Scientist: The target is an SH3 domain-containing protein from Ruminococcus, possibly just one domain of it: MLLKAYRLPDEVRQQACLPAYFTFEWVDKTLKVDYCTYLNLRSGPSTDYPILRSVPAVTETHIIAKCTENGWYRVIANGTVAYQCGYYFSNIQ

The starting binder is a nanobody: EVQLVESGGGVVQPGGSLRLSCAASGFTFSSYFMYWYRQAAGIERELIASINRRGILYYVDSVKGRFTISRDNSENTMYLQMNSLRAEDTGLYYCAADSSKNDPAGIDYWGQGTLVTVSS

Computed backbone of the complex, before any changes:
Amino acid sequence: MLLKAYRLPDEVRQQACLPAYFTFEWVDKTLKVDYCTYLNLRSGPSTDYPILRSVPAVTETHIIAKCTENGWYRVIANGTVAYQCGYYFSNIQ
Amino acid sequence: EVQLVESGGGVVQPGGSLRLSCAASGFTFSSYFMYWYRQAAGIERELIASINRRGILYYVDSVKGRFTISRDNSENTMYLQMNSLRAEDTGLYYCAADSSKNDPAGIDYWGQGTLVTVSS
Repeated sequence: MLLKAYRLPDEVRQQACLPAYFTFEWVDKTLKVDYCTYLNLRSGPSTDYPILRSVPAVTETHIIAKCTENGWYRVIANGTVAYQCGYYFSNIQ
Repeated sequence: EVQLVESGGGVVQPGGSLRLSCAASGFTFSSYFMYWYRQAAGIERELIASINRRGILYYVDSVKGRFTISRDNSENTMYLQMNSLRAEDTGLYYCAADSSKNDPAGIDYWGQGTLVTVSS
């Protein structure tokens, strides 16, 4: 299991209350969004980061890392890296 | 009743400045994540800047160094100072608010928009 620190953009760090780094466990798996109709894509791994957009729940989302501190996922959405709350994901049966 | 009312839009020349305001009522303003979105004709609404409840700022690259977001919790008002305006900044500017409750909920409230036109 490989861990990698992710450095946040300077503007976010300059307001100071957010951690400068998050630890991620590298994963390469596909999960489905469940328990909701739409789920926010955020610019960072918590609700302290802005909603970039809200996307419909999809049956397959590519997860590339999991934040070990809070369980948020780093995902690929339309070729773009973003973050979603991991609580709303479940295994594909 | 929740209201977000944008004002300050208008017609300006390239290189000009505008200051937008978003007056909020009907909710505890200081506990909300506040956003400015922009919608140009034929394009989906896009985030341009945000300020969370603790004052942490975010800007998309296309406006960095030109736009400044701020909030005044005592006046329940958010601002967007827009400098060095370009033709591509033309569009409807929307104020938006999110309670910062748990995901998955999206934006809770939207304003009606204020029009900014940058033209010679």

How does it sit, numbering each chain sequentially rather than by an antibody scheme?

Colleague: The structures and all effects on binding are computed, not measured. The binder's CDR1 and CDR2 meet the target's Asp48 to Ile51 loop, with binder Arg53 and Arg54 forming salt bridges to Asp48. CDR2 also reaches target Gln15, in a helix, and nearby Leu18. CDR3 lies against target strand residues Leu39, Asn40, Arg42 and Trp72, and loop residues Cys36 and Tyr88.

Scientist: What about D98E/P104T in CDR3? Asp98 forms a salt bridge with target Arg42, and Pro104 rests against target Cys36, Leu39 and Tyr88.

Colleague: This mutant is predicted to improve binding and becomes the best design so far. Glu98 keeps the bridge and reaches target Ile51, probably through its extra methylene. Thr104 loses the Leu39 contact, while the loop's backbone hydrogen bonds shift around target Asn40. Either edit could account for the gain.

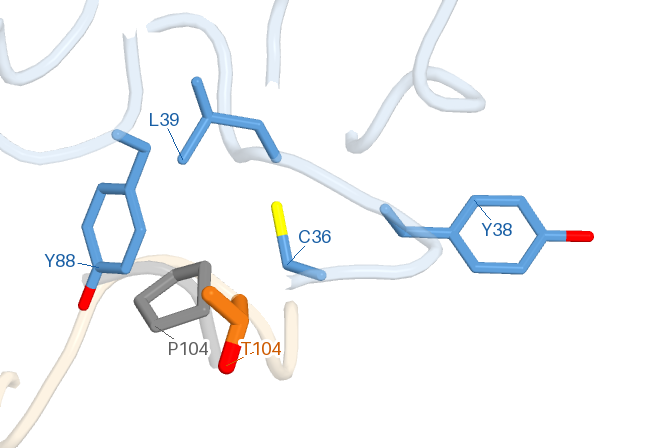
P104T, with the old side chain gray, the new one orange, and target Cys36, Tyr38, Leu39 and Tyr88 blue. Here and below, any dashes link polar atoms that lie close in one sampled model; the discussion ignores those that don't recur across predictions.

Scientist: And S50N/L57N/Y59R in CDR2? Leu57 leans on target Gln15, while Ser50 and Tyr59 graze target Pro50 and Glu11, respectively.

Colleague: It scores far below the best design so far. No reliable pose emerges, so contacts cannot explain why.

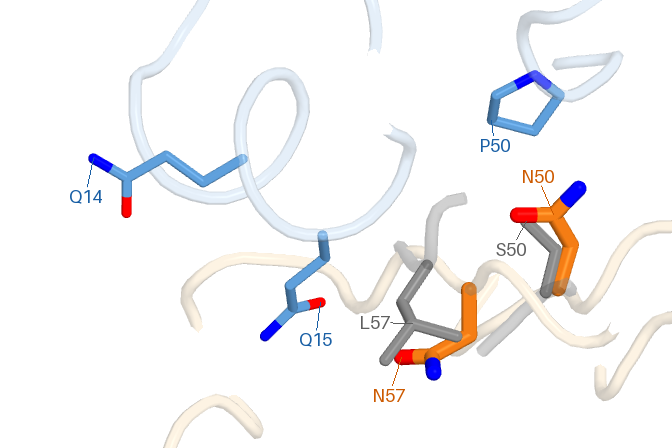
L57N and S50N with target Gln14, Gln15 and Pro50.

Scientist: What does F33L/I56L/D103P do? Phe33 covers target Asp48 to Pro50, and Ile56 touches target Val12 and Leu18. Asp103 hydrogen-bonds to target Asn40 and pairs with target Arg42.

Colleague: Predicted affinity increases, and all three edits carry forward. Pro103 gives up the salt bridge but keeps the backbone bonds to Asn40 and nestles against target Thr47, Trp72, Cys85 and Tyr88. Leu56 adds target Ala16 and Tyr49, while Leu33 stays close only to Pro50. Fuller nonpolar packing plausibly outweighs the lost charge pair.

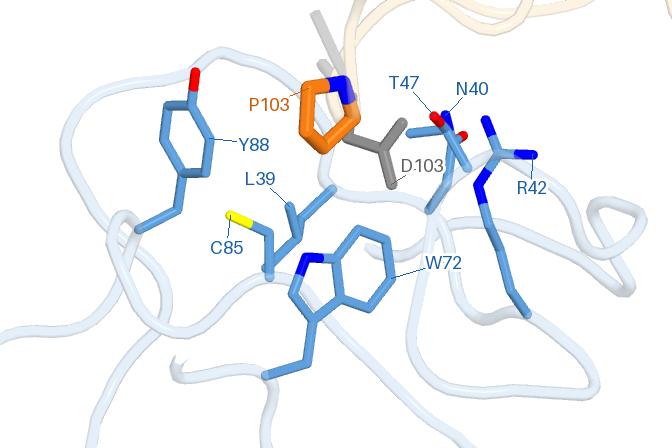
D103P with target Asn40, Arg42, Thr47, Trp72, Cys85 and Tyr88.

Scientist: Consider R53K/S100G/A105Y. Arg53 pairs with target Asp48. Ser100 touches target Thr47 and bonds to it through the backbone, and Ala105's backbone bonds to target Asn40.

Colleague: This is expected to enhance affinity, making it the best design so far. Gly100 and Tyr105 keep those backbone bonds, but Lys53 only brushes Asp48, and binder Leu33 loosens from target Pro50. The contacts don't explain the gain; perhaps glycine lets CDR3 bend with less strain.

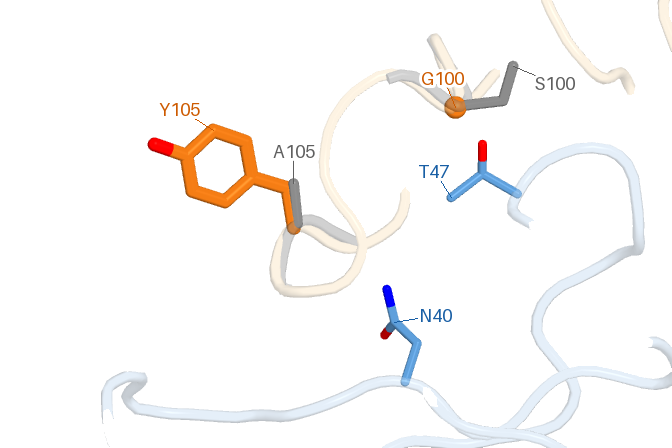
A105Y and S100G with target Asn40 and Thr47.

Scientist: How does Y35R/L56F/P103T fare? Tyr35 rests on target Pro50 and bonds to the backbone of target Ile51. Leu56 sits among target Val12, Ala16, Leu18 and Tyr49, and Pro103 against the target's Trp72 patch.

Colleague: It is predicted to impair binding severely, and its placement is uncertain. Three well-packed side chains change together, so none can be singled out.

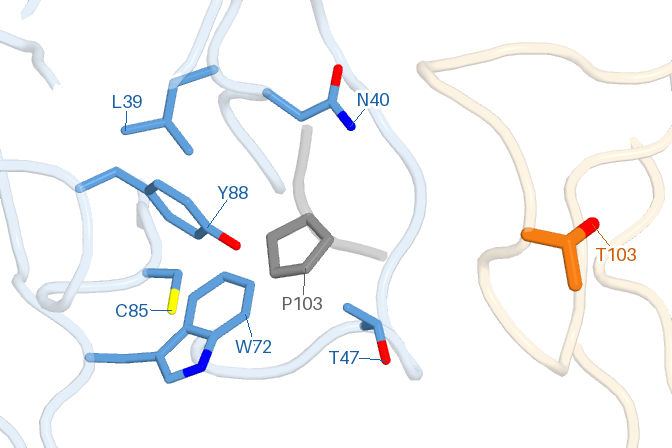
P103T laid onto the earlier design's pose, with target Asn40, Trp72, Cys85 and Tyr88.

Scientist: And Y35S/N52Y/L56F? Besides the same Tyr35 and Leu56, it replaces Asn52, which bonds to the backbone of target Asp48.

Colleague: Predicted affinity decreases sharply, with no dependable pose. Serine may be too short to replace Tyr35, or the new rings may crowd CDR2.

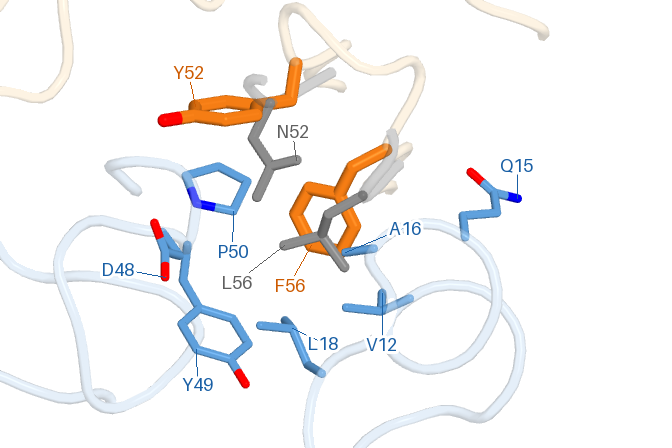
L56F and N52Y with target Val12, Ala16, Leu18, Asp48 and Tyr49.

Scientist: What about G55D/G100T/N102E? Gly55 skims target Gln15 and Ala16, Gly100 bonds to target Thr47, and Asn102 lightly meets target Asn40, Arg42 and Tyr88.

Colleague: The mutant is predicted to weaken binding. Asp55 finds no stable partner, Thr100 loses the Thr47 bond, and Glu102 merely grazes Arg42. Binder Pro103 also loses its backbone-to-backbone bond with Asn40, suggesting that CDR3 sits less well.

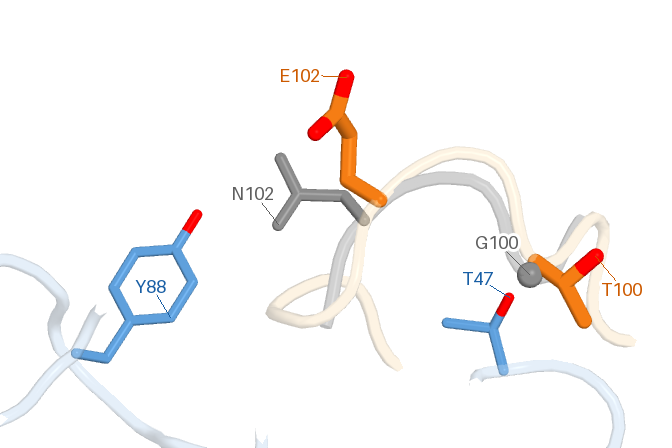
N102E and G100T with target Thr47 and Tyr88.

Scientist: Take S50Q/G55D/N102R. Ser50 now rests against target Pro50, while Gly55 and Asn102 have those same light contacts.

Colleague: It is expected to reduce affinity greatly. There is no trustworthy pose, but both mutants enlarging Ser50 have fared badly, hinting at limited room there.

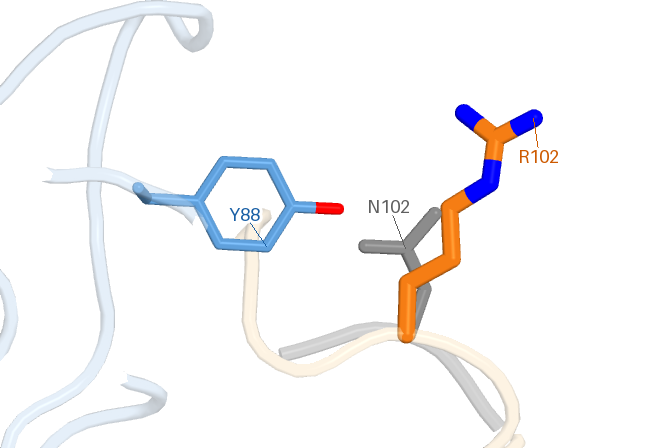
N102R with target Tyr88.

Scientist: And K53Y/G100Q/Y105S? Lys53 brushes target Asp48, and the backbones of Gly100 and Tyr105 bond to target Thr47 and Asn40, respectively.

Colleague: That scores below the best design so far. Tyr53 remains marginal, Gln100 bonds to Thr47's backbone, and Ser105 keeps the Asn40 bond. Binder Arg54 loses its salt bridge to Asp48, which may contribute to the drop.

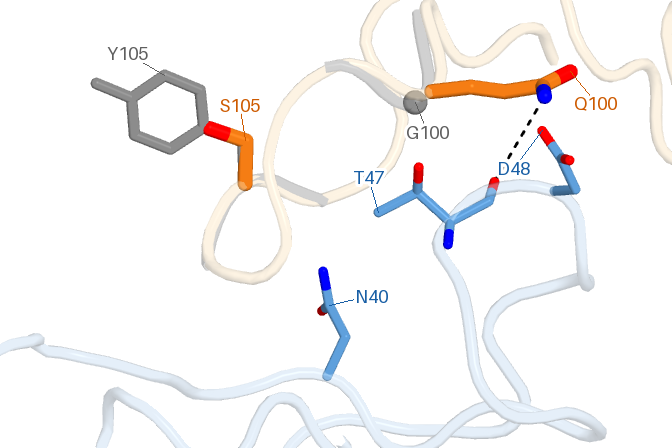
Y105S and G100Q with target Asn40, Thr47 and Asp48.

Scientist: What happens with L33I/G55T/L57R? Leu33 skims target Arg42 and Thr47 to Pro50, Gly55 skims the target helix, and Leu57 leans on its Gln15.

Colleague: Predicted affinity decreases. All three new residues make only glancing contacts, and binder Leu56 loses target Leu18. Looser packing around the helix is a likely cause.

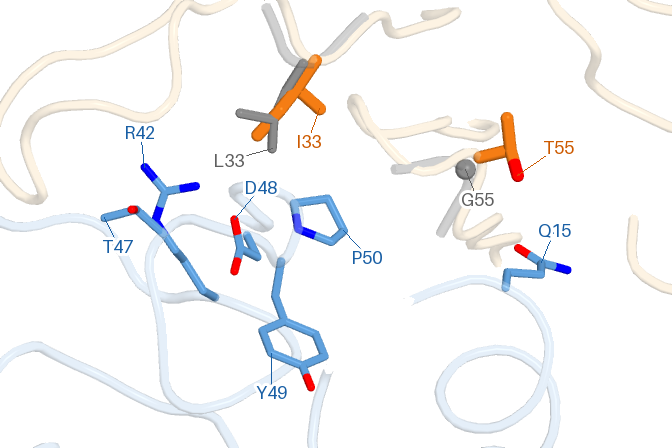
L33I and G55T with target Gln15, Arg42 and Thr47 to Pro50.

Scientist: How about S50R/G55A/L56D? Ser50 meets target Pro50, Gly55 lies by the helix, and Leu56 covers the patch around target Leu18.

Colleague: It is predicted to weaken binding greatly and cannot be placed with confidence. A carboxylate on that largely nonpolar patch is probably costly, and arginine may not fit at binder position 50.

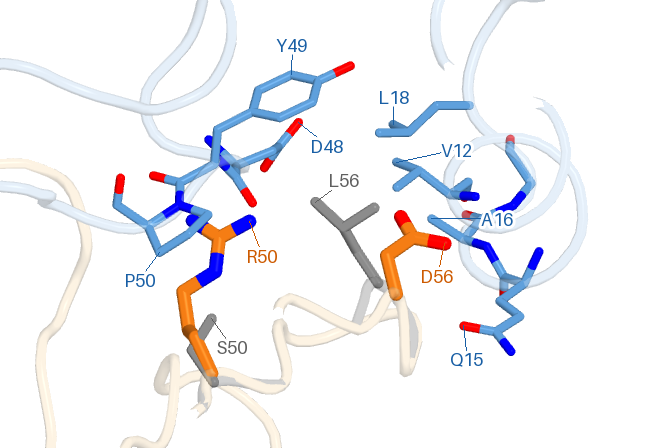
L56D and S50R laid onto the earlier design's pose, with target Val12, Ala16, Leu18, Tyr49 and Pro50.

Scientist: And E98D/P103V/T104V? Glu98 contacts target Arg42 and Ile51, Pro103 holds target Asn40 and the Trp72 patch, and Thr104 touches target Cys36 and Tyr88.

Colleague: This scores far below the best design so far. Asp98 keeps the salt bridge but loses Ile51. Val103 loses target Thr47 and the backbone-to-backbone bond with Asn40, while Val104 keeps threonine's partners. Glutamate's reach and proline's constrained backbone may both matter.

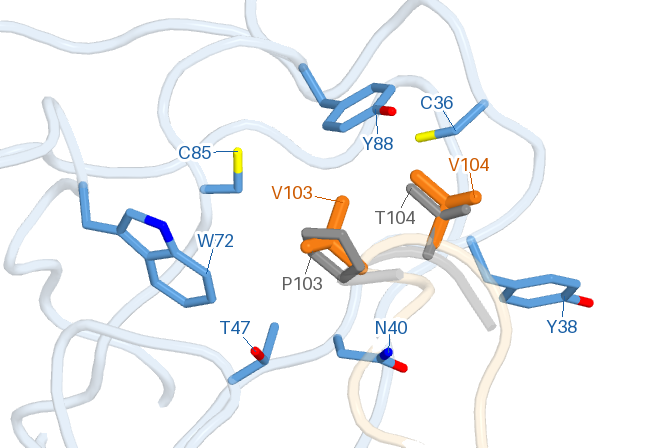
P103V and T104V with target Cys36, Asn40, Thr47, Trp72 and Tyr88.

Scientist: What of L57I/D-for-proline, written L57I/P103D? Leu57 rests on target Gln15, and Pro103 on target Thr47, Trp72, Cys85 and Tyr88.

Colleague: Predicted affinity decreases steeply. Asp103 bonds to target Asn40 and restores the bridge to target Arg42, but gives up proline's packing. Ile57 only grazes the helix, and binder Ser50 loosens from target Pro50. Position 103 seems to benefit more from nonpolar fit than from charge, though L57I may share the cost.

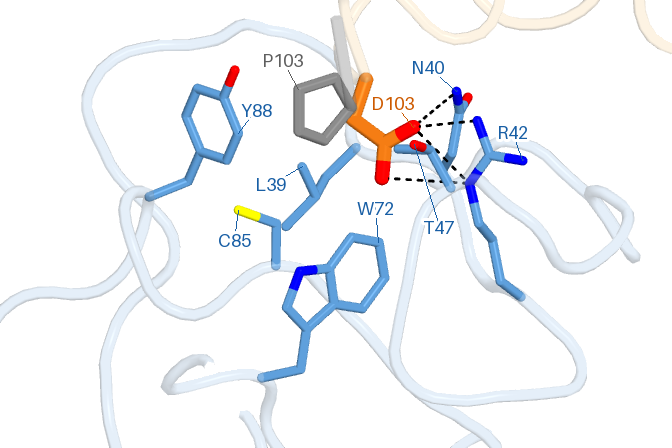
P103D with target Asn40, Arg42, Thr47, Trp72, Cys85 and Tyr88.

Scientist: Consider L56I/E98D/Y105S. Leu56 touches target Val12, Ala16, Leu18 and Tyr49. Glu98 meets target Arg42 and Ile51, and Tyr105's backbone bonds to target Asn40.

Colleague: It is predicted to impair binding substantially. Ile56 loses Tyr49 and Asp98 loses Ile51, although the salt bridge and the Asn40 bond survive. Even conservative swaps appear to remove useful packing.

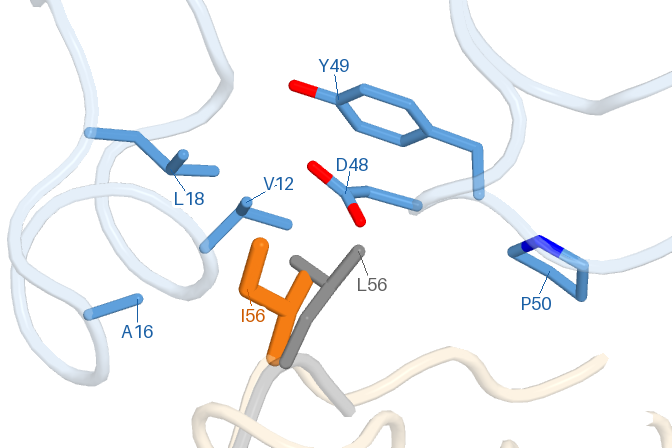
L56I with target Val12, Ala16, Leu18 and Tyr49.

Scientist: And Y35A/L56V? Tyr35 engages target Pro50 and Ile51, while Leu56 spans from the target helix to Tyr49.

Colleague: The pair is expected to reduce affinity sharply. Ala35 has no lasting contact, and Val56 shifts to target Gln15 and Cys17. Binder Leu33 and Leu47 pick up Pro50, and binder Tyr37 bonds to Ile51's backbone, but this apparently cannot make up for the shortened side chains.

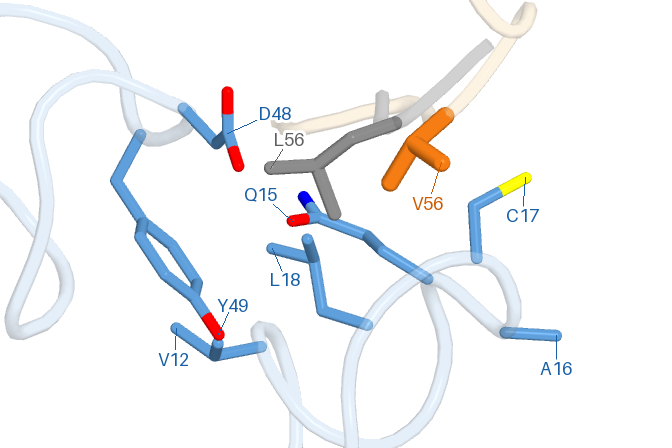
L56V with target Val12, Gln15, Ala16, Cys17, Leu18 and Tyr49.

Scientist: What about L56I/T104V/Y105G? Leu56 has that same patch, Thr104 touches target Cys36 and Tyr88, and Tyr105 bonds to target Asn40.

Colleague: It scores below the best design so far. Ile56 again loses target Tyr49, and Gly105 loses its bond. Val104 adds target Leu39, and CDR3 gains backbone bonds to target Asn40 and Arg42. Those gains, or keeping Glu98, might explain why the drop is smaller than with L56I/E98D/Y105S.

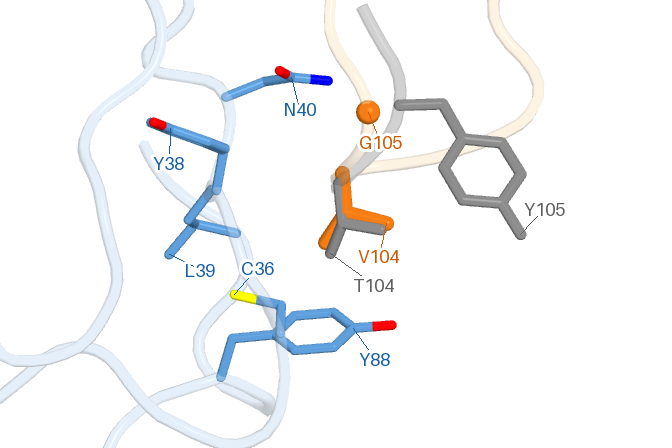
T104V and Y105G with target Cys36, Tyr38, Leu39, Asn40 and Tyr88.

Scientist: How does L57N/G100N do? Leu57 leans on target Gln15, and Gly100's backbone bonds to target Thr47.

Colleague: It is predicted to weaken binding markedly. Yet Asn57's backbone bonds to Gln15, and Asn100 touches Thr47 and adds bonds to it and target Asp48. The contacts offer no clear explanation, though new hydrogen bonds may not repay the cost of stripping water from polar groups.

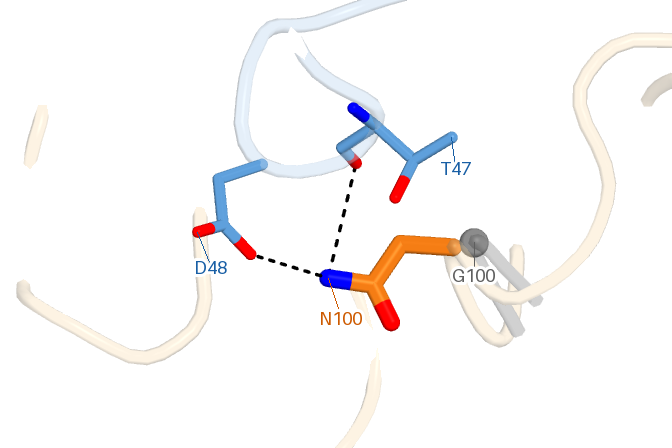
G100N with target Thr47 and Asp48.

Scientist: And Y58V/E98Y? Tyr58 lies across target Ser43, Pro50 and Leu52, and Glu98 pairs with target Arg42 while touching Ile51.

Colleague: Predicted affinity decreases greatly, and the pose is unresolved. Losing the broad ring at 58, the charge at 98, or both could be responsible.

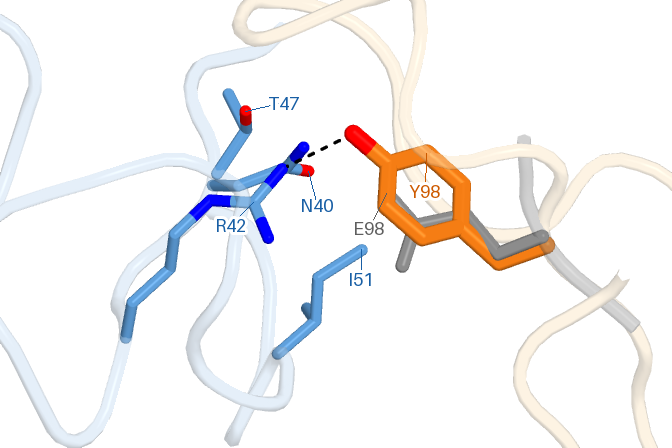
E98Y with target Asn40, Arg42, Thr47 and Ile51.

Scientist: Which design comes out best overall?

Colleague: The one carrying F33L/R53K/I56L/D98E/S100G/D103P/P104T/A105Y. It scores far above the start and has a confidently predicted interface: EVQLVESGGGVVQPGGSLRLSCAASGFTFSSYLMYWYRQAAGIERELIASINKRGLLYYVDSVKGRFTISRDNSENTMYLQMNSLRAEDTGLYYCAAESGKNPTYGIDYWGQGTLVTVSS

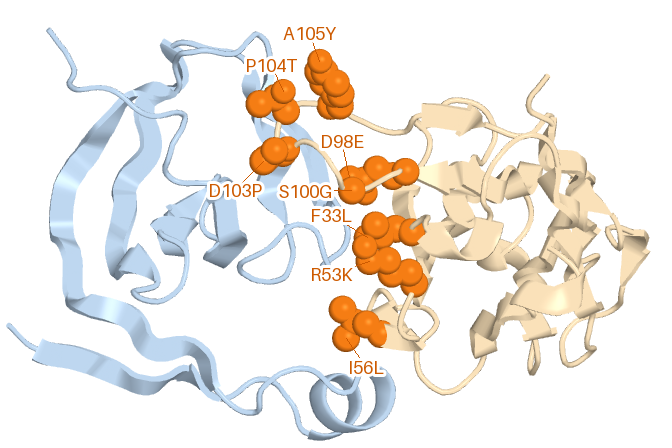
The final complex, with the target pale blue, the binder pale orange and side chains that differ from the start as orange spheres.

Scientist: So what does this target want from a binder?

Colleague: The edits come in groups, so individual preferences are inferences. In CDR3, the predictions favor glutamate at 98, long enough to reach both target Arg42 and Ile51, and glycine at 100 beside target Thr47. They favor proline at 103, against target Trp72, Cys85 and Tyr88, with the backbone at 103 and 105 bonded to target Asn40. Binder Thr104 covers target Cys36 and Tyr88.

Around target Pro50, they favor binder tyrosines at 35 and 58 and a small serine at 50, while binder Asn52 and Arg54 hold target Asp48. Along the target helix, they favor binder leucines at 56 and 57, with Leu56 reaching across to target Tyr49.

They disfavor bulk at binder positions 50, 55 and 100, shorter side chains at 35, 58 and 98, and beta-branched, aromatic or acidic replacements for Leu56. They also argue against trading close nonpolar packing for extra polar bonds.